# Mutating a nanobody against a DUF4123 domain-containing protein

The surface this nanobody covers combines a loop near the target's N terminus with neighboring pieces of strand, loop and helix. It mixes small and hydrophobic side chains with acidic ones, and it belongs to a DUF4123 domain-containing protein from Burkholderiales, possibly shown here as just one domain.

Target sequence: MMNTAHWRVQELQHHSADIAWLNAEDARRAYEVAGLHDSKTHFGLNVNTVDSIERLVFGNDAATATKWLRARMPGTQQIVVVFGEDECFLCSSVFLVENWSDIFVPSRDDAMIYSHDTPLILFYCHENEIEVGQRRVFD

Starting nanobody: QVQLVESGGGLVQAGGSLRLSCAASGFTGPILNAAWYRQAPGKEREWVAAIFIGIDLTKYADSVKGRFTISRDNAKNTVYLQMNSLKPEDTAVYYCYVRADGLYWGQGTQVTVSA

In silico complex, binder last:
């Protein structure tokens, strides 16, 4: 279990019903998955491991950004949010779409977001931009 | 139409037990996570317990850890809260919270614990 005194755990404690913080072992595995898809050239998704990348610069209109995200995260999926090696949680895709603007802080946060259920993967960057794509599936 | 129906509340003496039930219906697809909240008079609604179904994880607020158990019946789309060793400070309206194809709240059930 992640340290409950960690500042991000405390910041998001009002979402305790929807956020399951990963323990150290599961967080390490999630961080390794995130690392496979991290770009070496920009804050975003690795074009060599992720297909069909779309980018949105989030403006002042959170409703437009939420609509854009909802269209690209269809159905209900369990997703992993990775801020760092010891800052990973699980939530539903529906929860993330509804609450992304409360979870991600411009100028502060970079996060990889990937689905347990599908190849869906996203990268939120501190410049208030997001990329969405599909992880390549290898035989 | 989505419905969450809580039951099992009531009056109980300190040290006693109650089991709350939340029967959920009318949504598409499975329950992803569920929780119980409570609200005492004059206080803000507070989270009590949560269950994350895909990973079989339960979580509890510190004030109820070791006394309360959240559980579910997959076949009936029902979430439970077993409350043991009840204290007067557990007195509140208890609300079911279910995340499935959307987020749904129950209407609440009163739990009153007398000294």
């Amino acid at each position: 279990m992640m340290n409950t005194a960690h500042w991000r755990v405390q910041e998001l404690q009002h979402h305790s019903a929807d956020i399951a913080w990963l323990n150290a072992e599961d967080a390490r595995r999630a961080y390794e998955v995130a690392g496979l898809h991290d770009s070496k050239t920009h804050f975003g998704l690795n074009v060599n491991t992720v297909d069909s990348i779309e980018r949105l610069v989030f403006g002042n209109d959170a409703a437009t950004a939420t609509k854009w995200l909802r269209a690209r995260m269809p159905g209900t999926q369990q997703i992993v949010v990775v801020f760092g090696e010891d800052e990973c949680f699980l939530c539903s895709s529906v929860f993330l779409v509804e609450n992304w603007s409360d979870i991600f802080v411009p100028s502060r946060d970079d996060a990889m977001i990937y689905s347990h259920d599908t190849p869906l993967i996203l990268f939120y960057c501190h410049e208030n931009e997001i990329e969405v794509g599909q992880r390549r599936v290898f035989d | 139409q989505v419905q969450l129906v809580e039951s099992g509340g009531g009056l109980v003496q300190a040290g006693g037990s109650l089991r709350l039930s939340c029967a959920a219906s009318g949504f598409t697809g499975p329950i992803l996570n569920a929780a119980w909240y409570r609200q005492a008079p004059g206080k803000e609604r507070e989270w009590v317990a949560a269950i994350f179904i895909g990973i079989d994880l339960t979580k509890y607020a510190d004030s109820v850890k070791g006394r309360f158990t959240i559980s579910r019946d997959n076949a009936k789309n029902t979430v439970y809260l077993q409350m043991n060793s009840l204290k007067p400070e557990d007195t509140a309206v208890y609300y079911c919270y279910v995340r499935a194809d959307g987020l749904y709240w129950g209407q609440g059930t009163q739990v009153t614990v007398s000294a």

The structures and binding effects below may be plausible, but all are computed and none is measured. Numbering runs sequentially along each chain and follows no antibody scheme.

At the start, the target's loop from Ser16 to Ala20 meets residues from all three CDRs, plus the binder's framework residues Tyr37 and Trp47. Each step is compared with the parent sequence, meaning the best design so far. Mutations are always in the binder.

## Step 1: Leu57Asn and Tyr97Lys

Under Leu57Asn and Tyr97Lys, predicted binding is far worse, and the parent stays. Leu57 in CDR2 rests against the target's Ala20, while Tyr97 in CDR3 lies over the target's Ala17 and Asp18 and hydrogen-bonds to the latter.

The variant has no reliable modelled arrangement on the target. Lysine might seem a natural partner for aspartate, but it gives up the ring's flat surface, and asparagine makes a hydrophobic contact polar. Either change could be responsible.

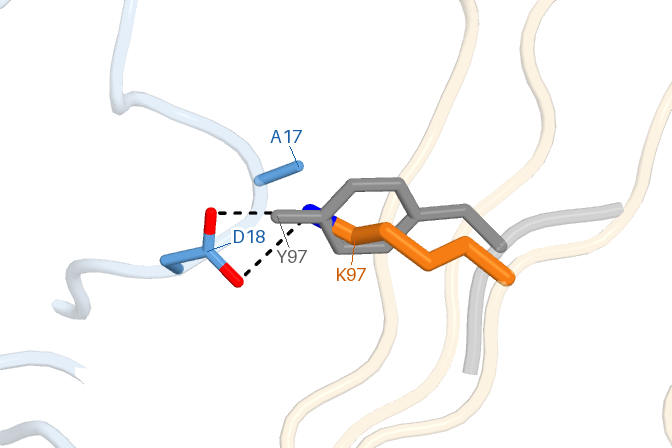
Tyr97Lys beside Ala17 and Asp18, with the old side chain in gray, the new one in orange and target residues in blue. Only one of the repeated predictions is pictured each time, with dashes for its possible hydrogen bonds; a bond that most other predictions lack is treated as absent in the text.

## Step 2: Phe52His

The computed verdict on Phe52His is that it strongly destabilizes binding, so it is dropped. Phe52 in CDR2 spreads along the target's loop from Ala17 to Ala20. Histidine keeps a ring, but a smaller and more polar one, and the complex becomes uncertain. The likely reading is that this stretch needs broad hydrophobic cover.

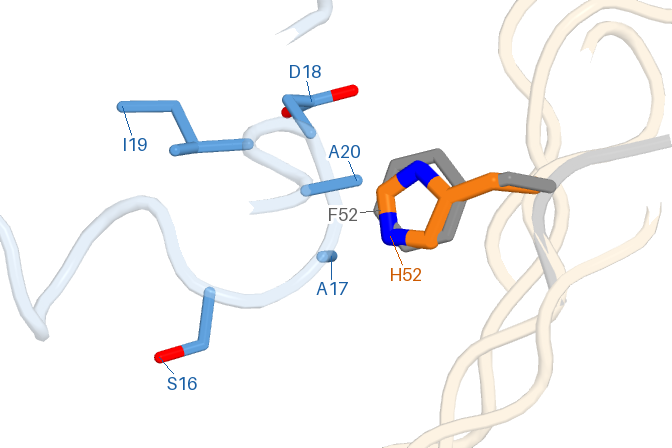
Phe52His laid onto the parent's pose, with target residues Ser16 through Ala20.

## Step 3: Leu32Glu and Arg99Lys

Leu32Glu with Arg99Lys is predicted to weaken binding severely, and neither is kept. Leu32 in CDR1 touches the target's Thr76. Arg99 in CDR3 lies against the target's Asp18 and Phe95 and forms salt bridges with Asp18 and Glu98.

No dependable binding geometry emerges. Lysine preserves the charge but lacks the wide guanidinium group that can span two carboxylates, while glutamate brings negative charge toward an already acidic surface. The pair doesn't tell us which matters more.

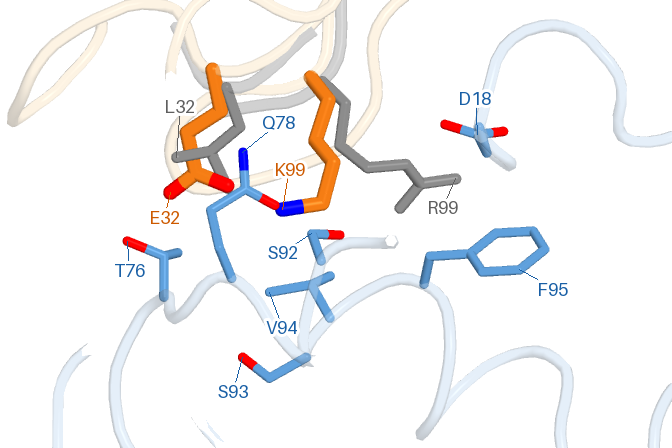
Arg99Lys and Leu32Glu overlaid on the parent's pose, near target residues including Asp18, Thr76 and Phe95.

## Step 4: Leu32Tyr

The Leu32Tyr variant probably binds less strongly, going by the prediction, and the parent stands. Tyrosine keeps leucine's contact with the target's Thr76 and also reaches Ser92. The contacts alone don't explain the decline, but they do show that touching more of the target need not improve a design.

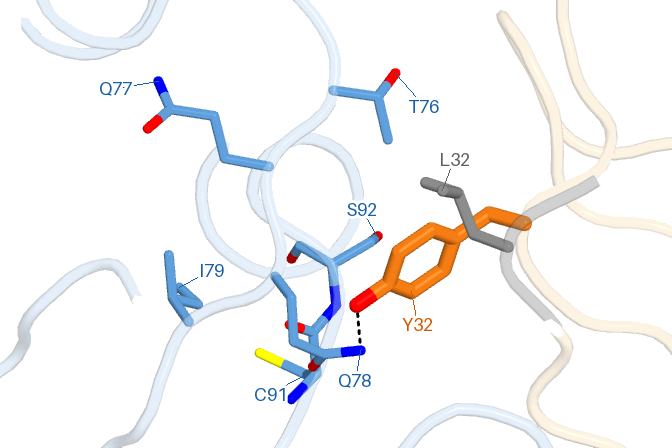
Leu32Tyr among target residues including Thr76, Gln78 and Ser92.

## Step 5: Ala35Tyr

What happens to predicted binding with Ala35Tyr is that it falls sharply, so alanine stays. Ala35 in CDR1 meets the target's Ala17, which is also surrounded by the binder's Tyr37, Trp47, Ala50 and Tyr97. With tyrosine there, the nanobody has no convincing placement. A large ring probably takes up the space that Ala17 needs.

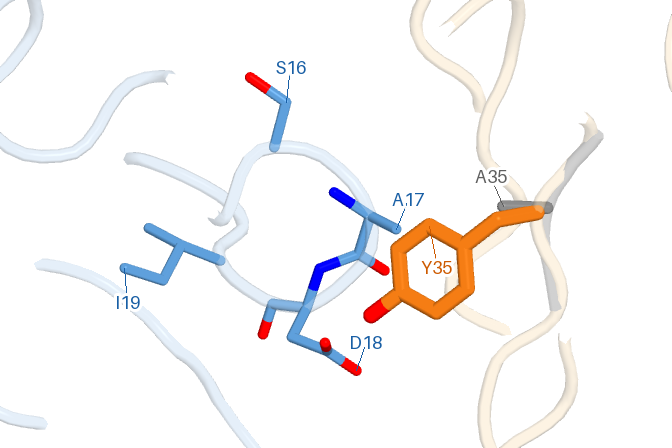
Ala35Tyr placed on the parent's pose, beside target residues Ser16 through Ile19.

## Step 6: Ala100Val

Under Ala100Val, modelled binding is much worse, and the mutation is discarded. Ala100 in CDR3 only grazes the target's Thr76 and Val94, yet the variant's binding mode is unresolved. Such light contacts explain little. One possibility is that a beta-branched residue disturbs the loop right beside Arg99.

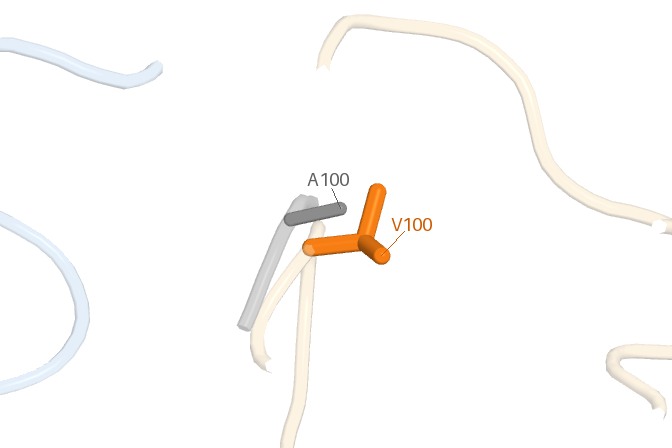
Ala100Val, with no target residue close enough to be drawn.

## Step 7: Leu32Tyr and Tyr97Leu

For Leu32Tyr with Tyr97Leu, the predicted verdict is strongly destabilizing, and the parent is unchanged. No trustworthy complex remains to compare with the old contacts, Leu32 on the target's Thr76 and Tyr97 on its Ala17 and Asp18.

Leu32Tyr alone causes a milder decline in step 4, so Tyr97Leu seems to add real damage. Like lysine, leucine lacks both the ring and the hydroxyl that bonds to Asp18.

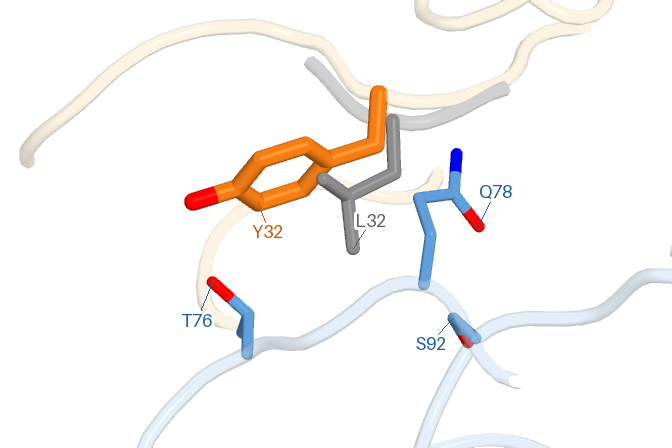
Leu32Tyr superimposed on the parent's pose, with the target's Thr76, Gln78 and Ser92.

## Step 8: Gly54Thr and Lys59Tyr

Together, Gly54Thr and Lys59Tyr greatly weaken computed binding, and both are left behind. In CDR2, Gly54 just brushes the target's Gln78, whereas Lys59 hydrogen-bonds to the backbone of the target's Ser16 and Ile19.

The variant cannot be placed with confidence. A flexible lysine can offer its amine to several backbone carbonyls, which a rigid tyrosine would struggle to copy. That makes Lys59Tyr a reasonable suspect, although it isn't tested alone.

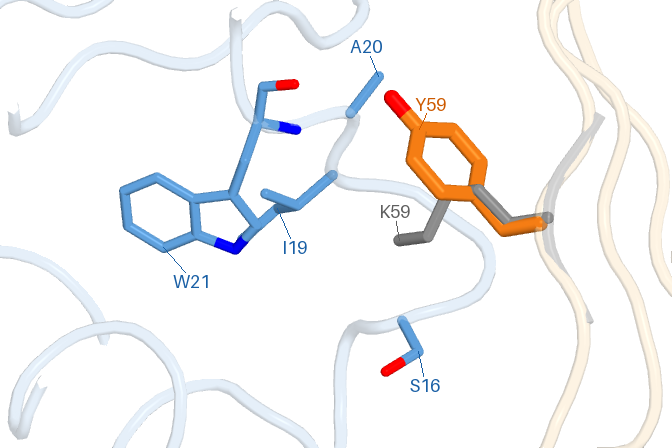
Lys59Tyr laid onto the parent's pose, near the target's Ser16, Ile19, Ala20 and Trp21.

## Step 9: Leu32His and Ile55Glu

The variant carrying Leu32His and Ile55Glu is expected to bind far less strongly, so the parent stays. Leu32 sits against the target's Thr76, and Ile55 in CDR2 makes a hydrophobic contact with the target's Leu90.

The modelled complex is too uncertain to give new contacts. Putting a carboxylate against leucine could cost hydration without providing a polar partner, but this step cannot separate that from histidine's effect.

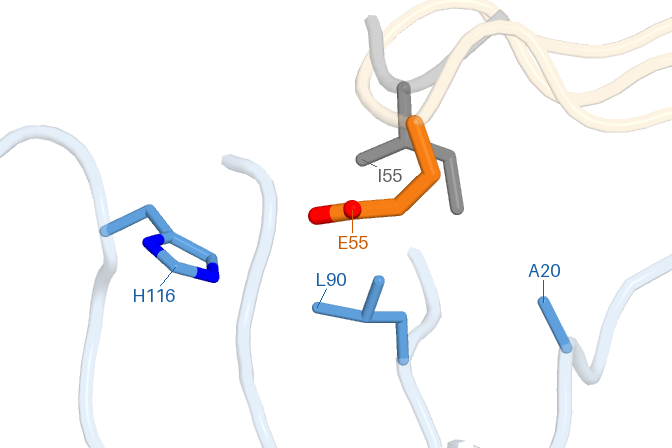
Ile55Glu overlaid on the parent's pose, with the target's Ala20, Leu90 and His116.

## Step 10: Phe52Leu

With Phe52Leu, predicted binding goes down steeply, and phenylalanine is retained. Leucine is hydrophobic, but it is shorter and has no flat face to lay along the target's Ala17 to Ala20, and no clear binding mode results. Taken with Phe52His, this suggests that neither just any ring nor hydrophobicity alone is enough.

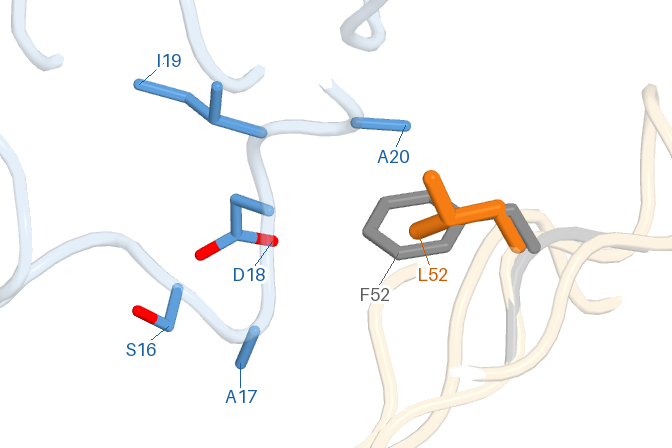
Phe52Leu placed on the parent's pose, alongside target residues Ser16 through Ala20.

## Step 11: Gly29Ser

Under Gly29Ser, predicted binding is better, and this variant becomes the parent sequence. Gly29 in CDR1 has no consistent contact with the target, and serine makes only a faint one with Thr76. Elsewhere, the binder's Arg99 loses its close packing against the target's Asp18.

These changes don't account for the gain. Serine allows fewer backbone conformations than glycine, so it may steady CDR1.

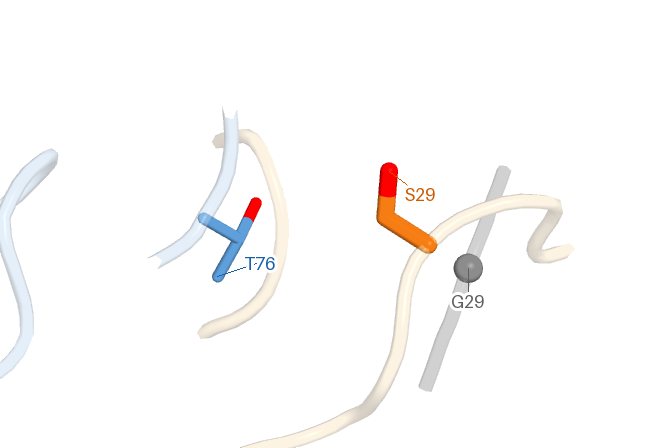
Gly29Ser with the target's Thr76.

## Step 12: Asn33Arg

Asn33Arg comes out as heavily destabilizing for modelled binding, and it is not carried forward. Asn33 in CDR1 hydrogen-bonds to the target's Asp18 and to the backbone of Ala17. Arginine offers a complementary charge, yet the variant finds no well-defined position. It is probably too long for a spot where a short amide fits the loop closely.

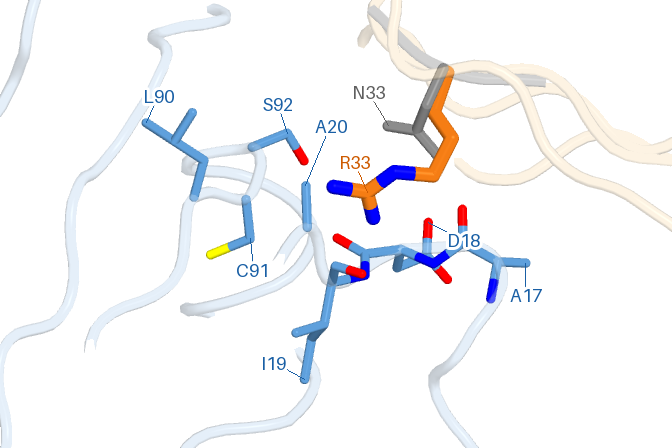
Asn33Arg superimposed on the parent's pose, with target residues Ala17 through Ala20 and Leu90 through Ser92.

## Step 13: Pro30Arg and Leu32His

Pro30Arg with Leu32His strengthens predicted binding, and both join Gly29Ser in the parent sequence. Pro30 in CDR1 only skims the target's Thr76, whereas arginine forms a salt bridge with the target's Asp117. Leu32, which in this parent touches the target's Thr76 and Ser92, gives way to a histidine that nestles against Gln78, Cys91 and Ser92 and hydrogen-bonds to the Cys91 backbone.

Elsewhere in the binder, Arg99 regains its packing against Asp18, the Ala100 backbone hydrogen-bonds to Thr76, and Phe52 loses touch with Ala17. A compact polar ring plausibly suits the strand edge, and a positive charge suits Asp117, but neither mutation can claim the gain alone. Since Leu32His also appears in step 9, its companion evidently matters.

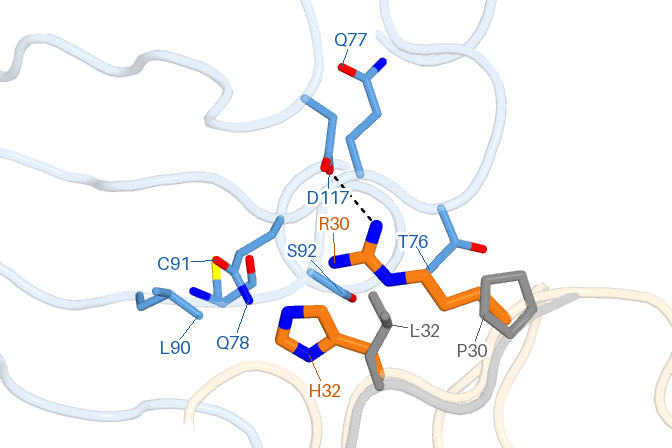
Leu32His and Pro30Arg with target residues including Gln78, Cys91, Ser92 and Asp117.

## Step 14: Ala35Thr

The Ala35Thr variant probably binds much less strongly, according to the model, and it is set aside. The original methyl group meets the target's Ala17, while the threonine version has no reliable fit. Both this modest enlargement and the much bigger tyrosine fare badly, which points to very little spare room.

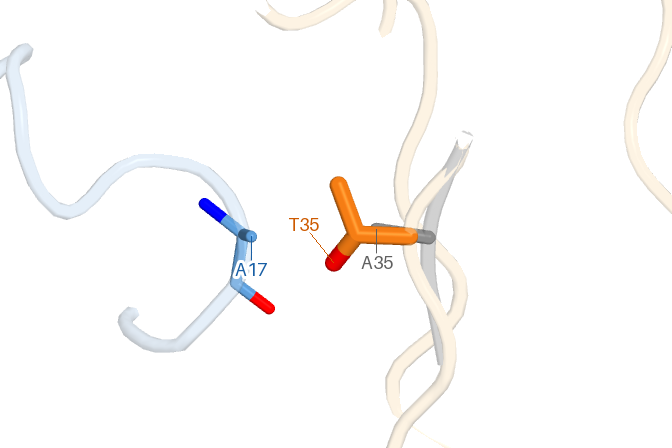
Ala35Thr laid onto the parent's pose, next to the target's Ala17.

## Step 15: Arg30His and Phe52Met

What happens with Arg30His and Phe52Met is that computed binding drops a long way, so the parent holds. Arg30 pairs with the target's Asp117, and Phe52 covers its Asp18, Ile19 and Ala20. The variant's placement is unclear.

Histidine is shorter than arginine and mostly uncharged at neutral pH, and methionine lacks a rigid ring. The earlier Phe52 mutations make methionine suspect, but both changes may contribute.

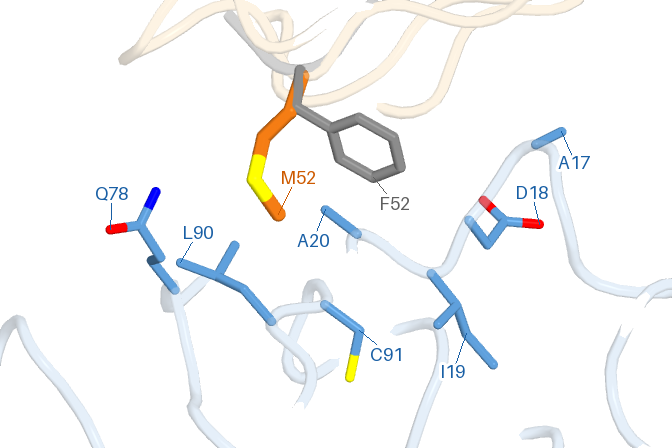
Phe52Met overlaid on the parent's pose, with target residues including Asp18, Ile19 and Ala20.

## Step 16: Gly54Arg

Under Gly54Arg, binding is predicted to be better, and the mutation is kept. Gly54 has no lasting target contact in this parent. Arginine lies along the target's Gln78 and forms a salt bridge with Asp117, while the binder's Arg30 loses its own bridge to that residue.

Asp117 therefore changes partners. The gain may come from a better-placed charge together with the added contact on Gln78. The result also shows that position 54 can accept a side chain, something step 8 leaves open.

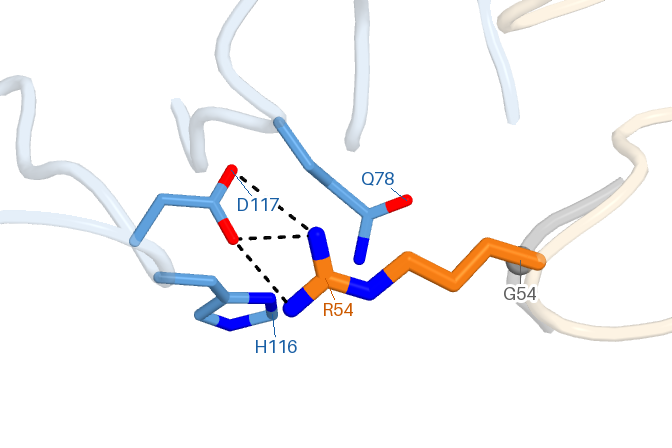
Gly54Arg with the target's Gln78, His116 and Asp117.

## The resulting design

The best design overall carries Gly29Ser, Pro30Arg, Leu32His and Gly54Arg. It is predicted to bind far better than the starting nanobody, with a confidently modelled interface in which His32 now hydrogen-bonds to the target's Gln78.

Final sequence: QVQLVESGGGLVQAGGSLRLSCAASGFTSRIHNAAWYRQAPGKEREWVAAIFIRIDLTKYADSVKGRFTISRDNAKNTVYLQMNSLKPEDTAVYYCYVRADGLYWGQGTQVTVSA

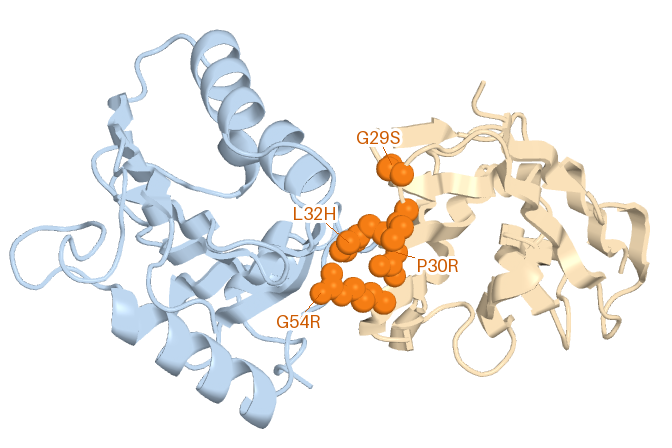
The whole final complex, with the target in pale blue, the binder in pale orange and side chains that differ from the start as orange spheres.

## What this target wants from a binder

The predictions favor preserving the close fit around the target's Ser16 to Ala20. On the binder, that means a tiny Ala35 within the Tyr37, Trp47 and Ala50 surround, a large hydrophobic ring at Phe52, and a short hydrogen-bonding amide at Asn33. They also support keeping Tyr97 and Arg99 at the target's Asp18, Lys59 at the loop's backbone and hydrophobic Ile55 at its Leu90, though these four are only mutated in pairs.

The predicted gains lie beside that core. They favor serine at binder position 29, histidine at 32 in company with Arg30, and a long, positive Arg54 reaching the target's Gln78 and Asp117.

They disfavor extra bulk at binder positions 33, 35 and 100, tyrosine at 32, and the tested substitutes for Phe52. Positive charge looks useful where there is room to reach an acidic residue, but not at the expense of a side chain that already fits the loop.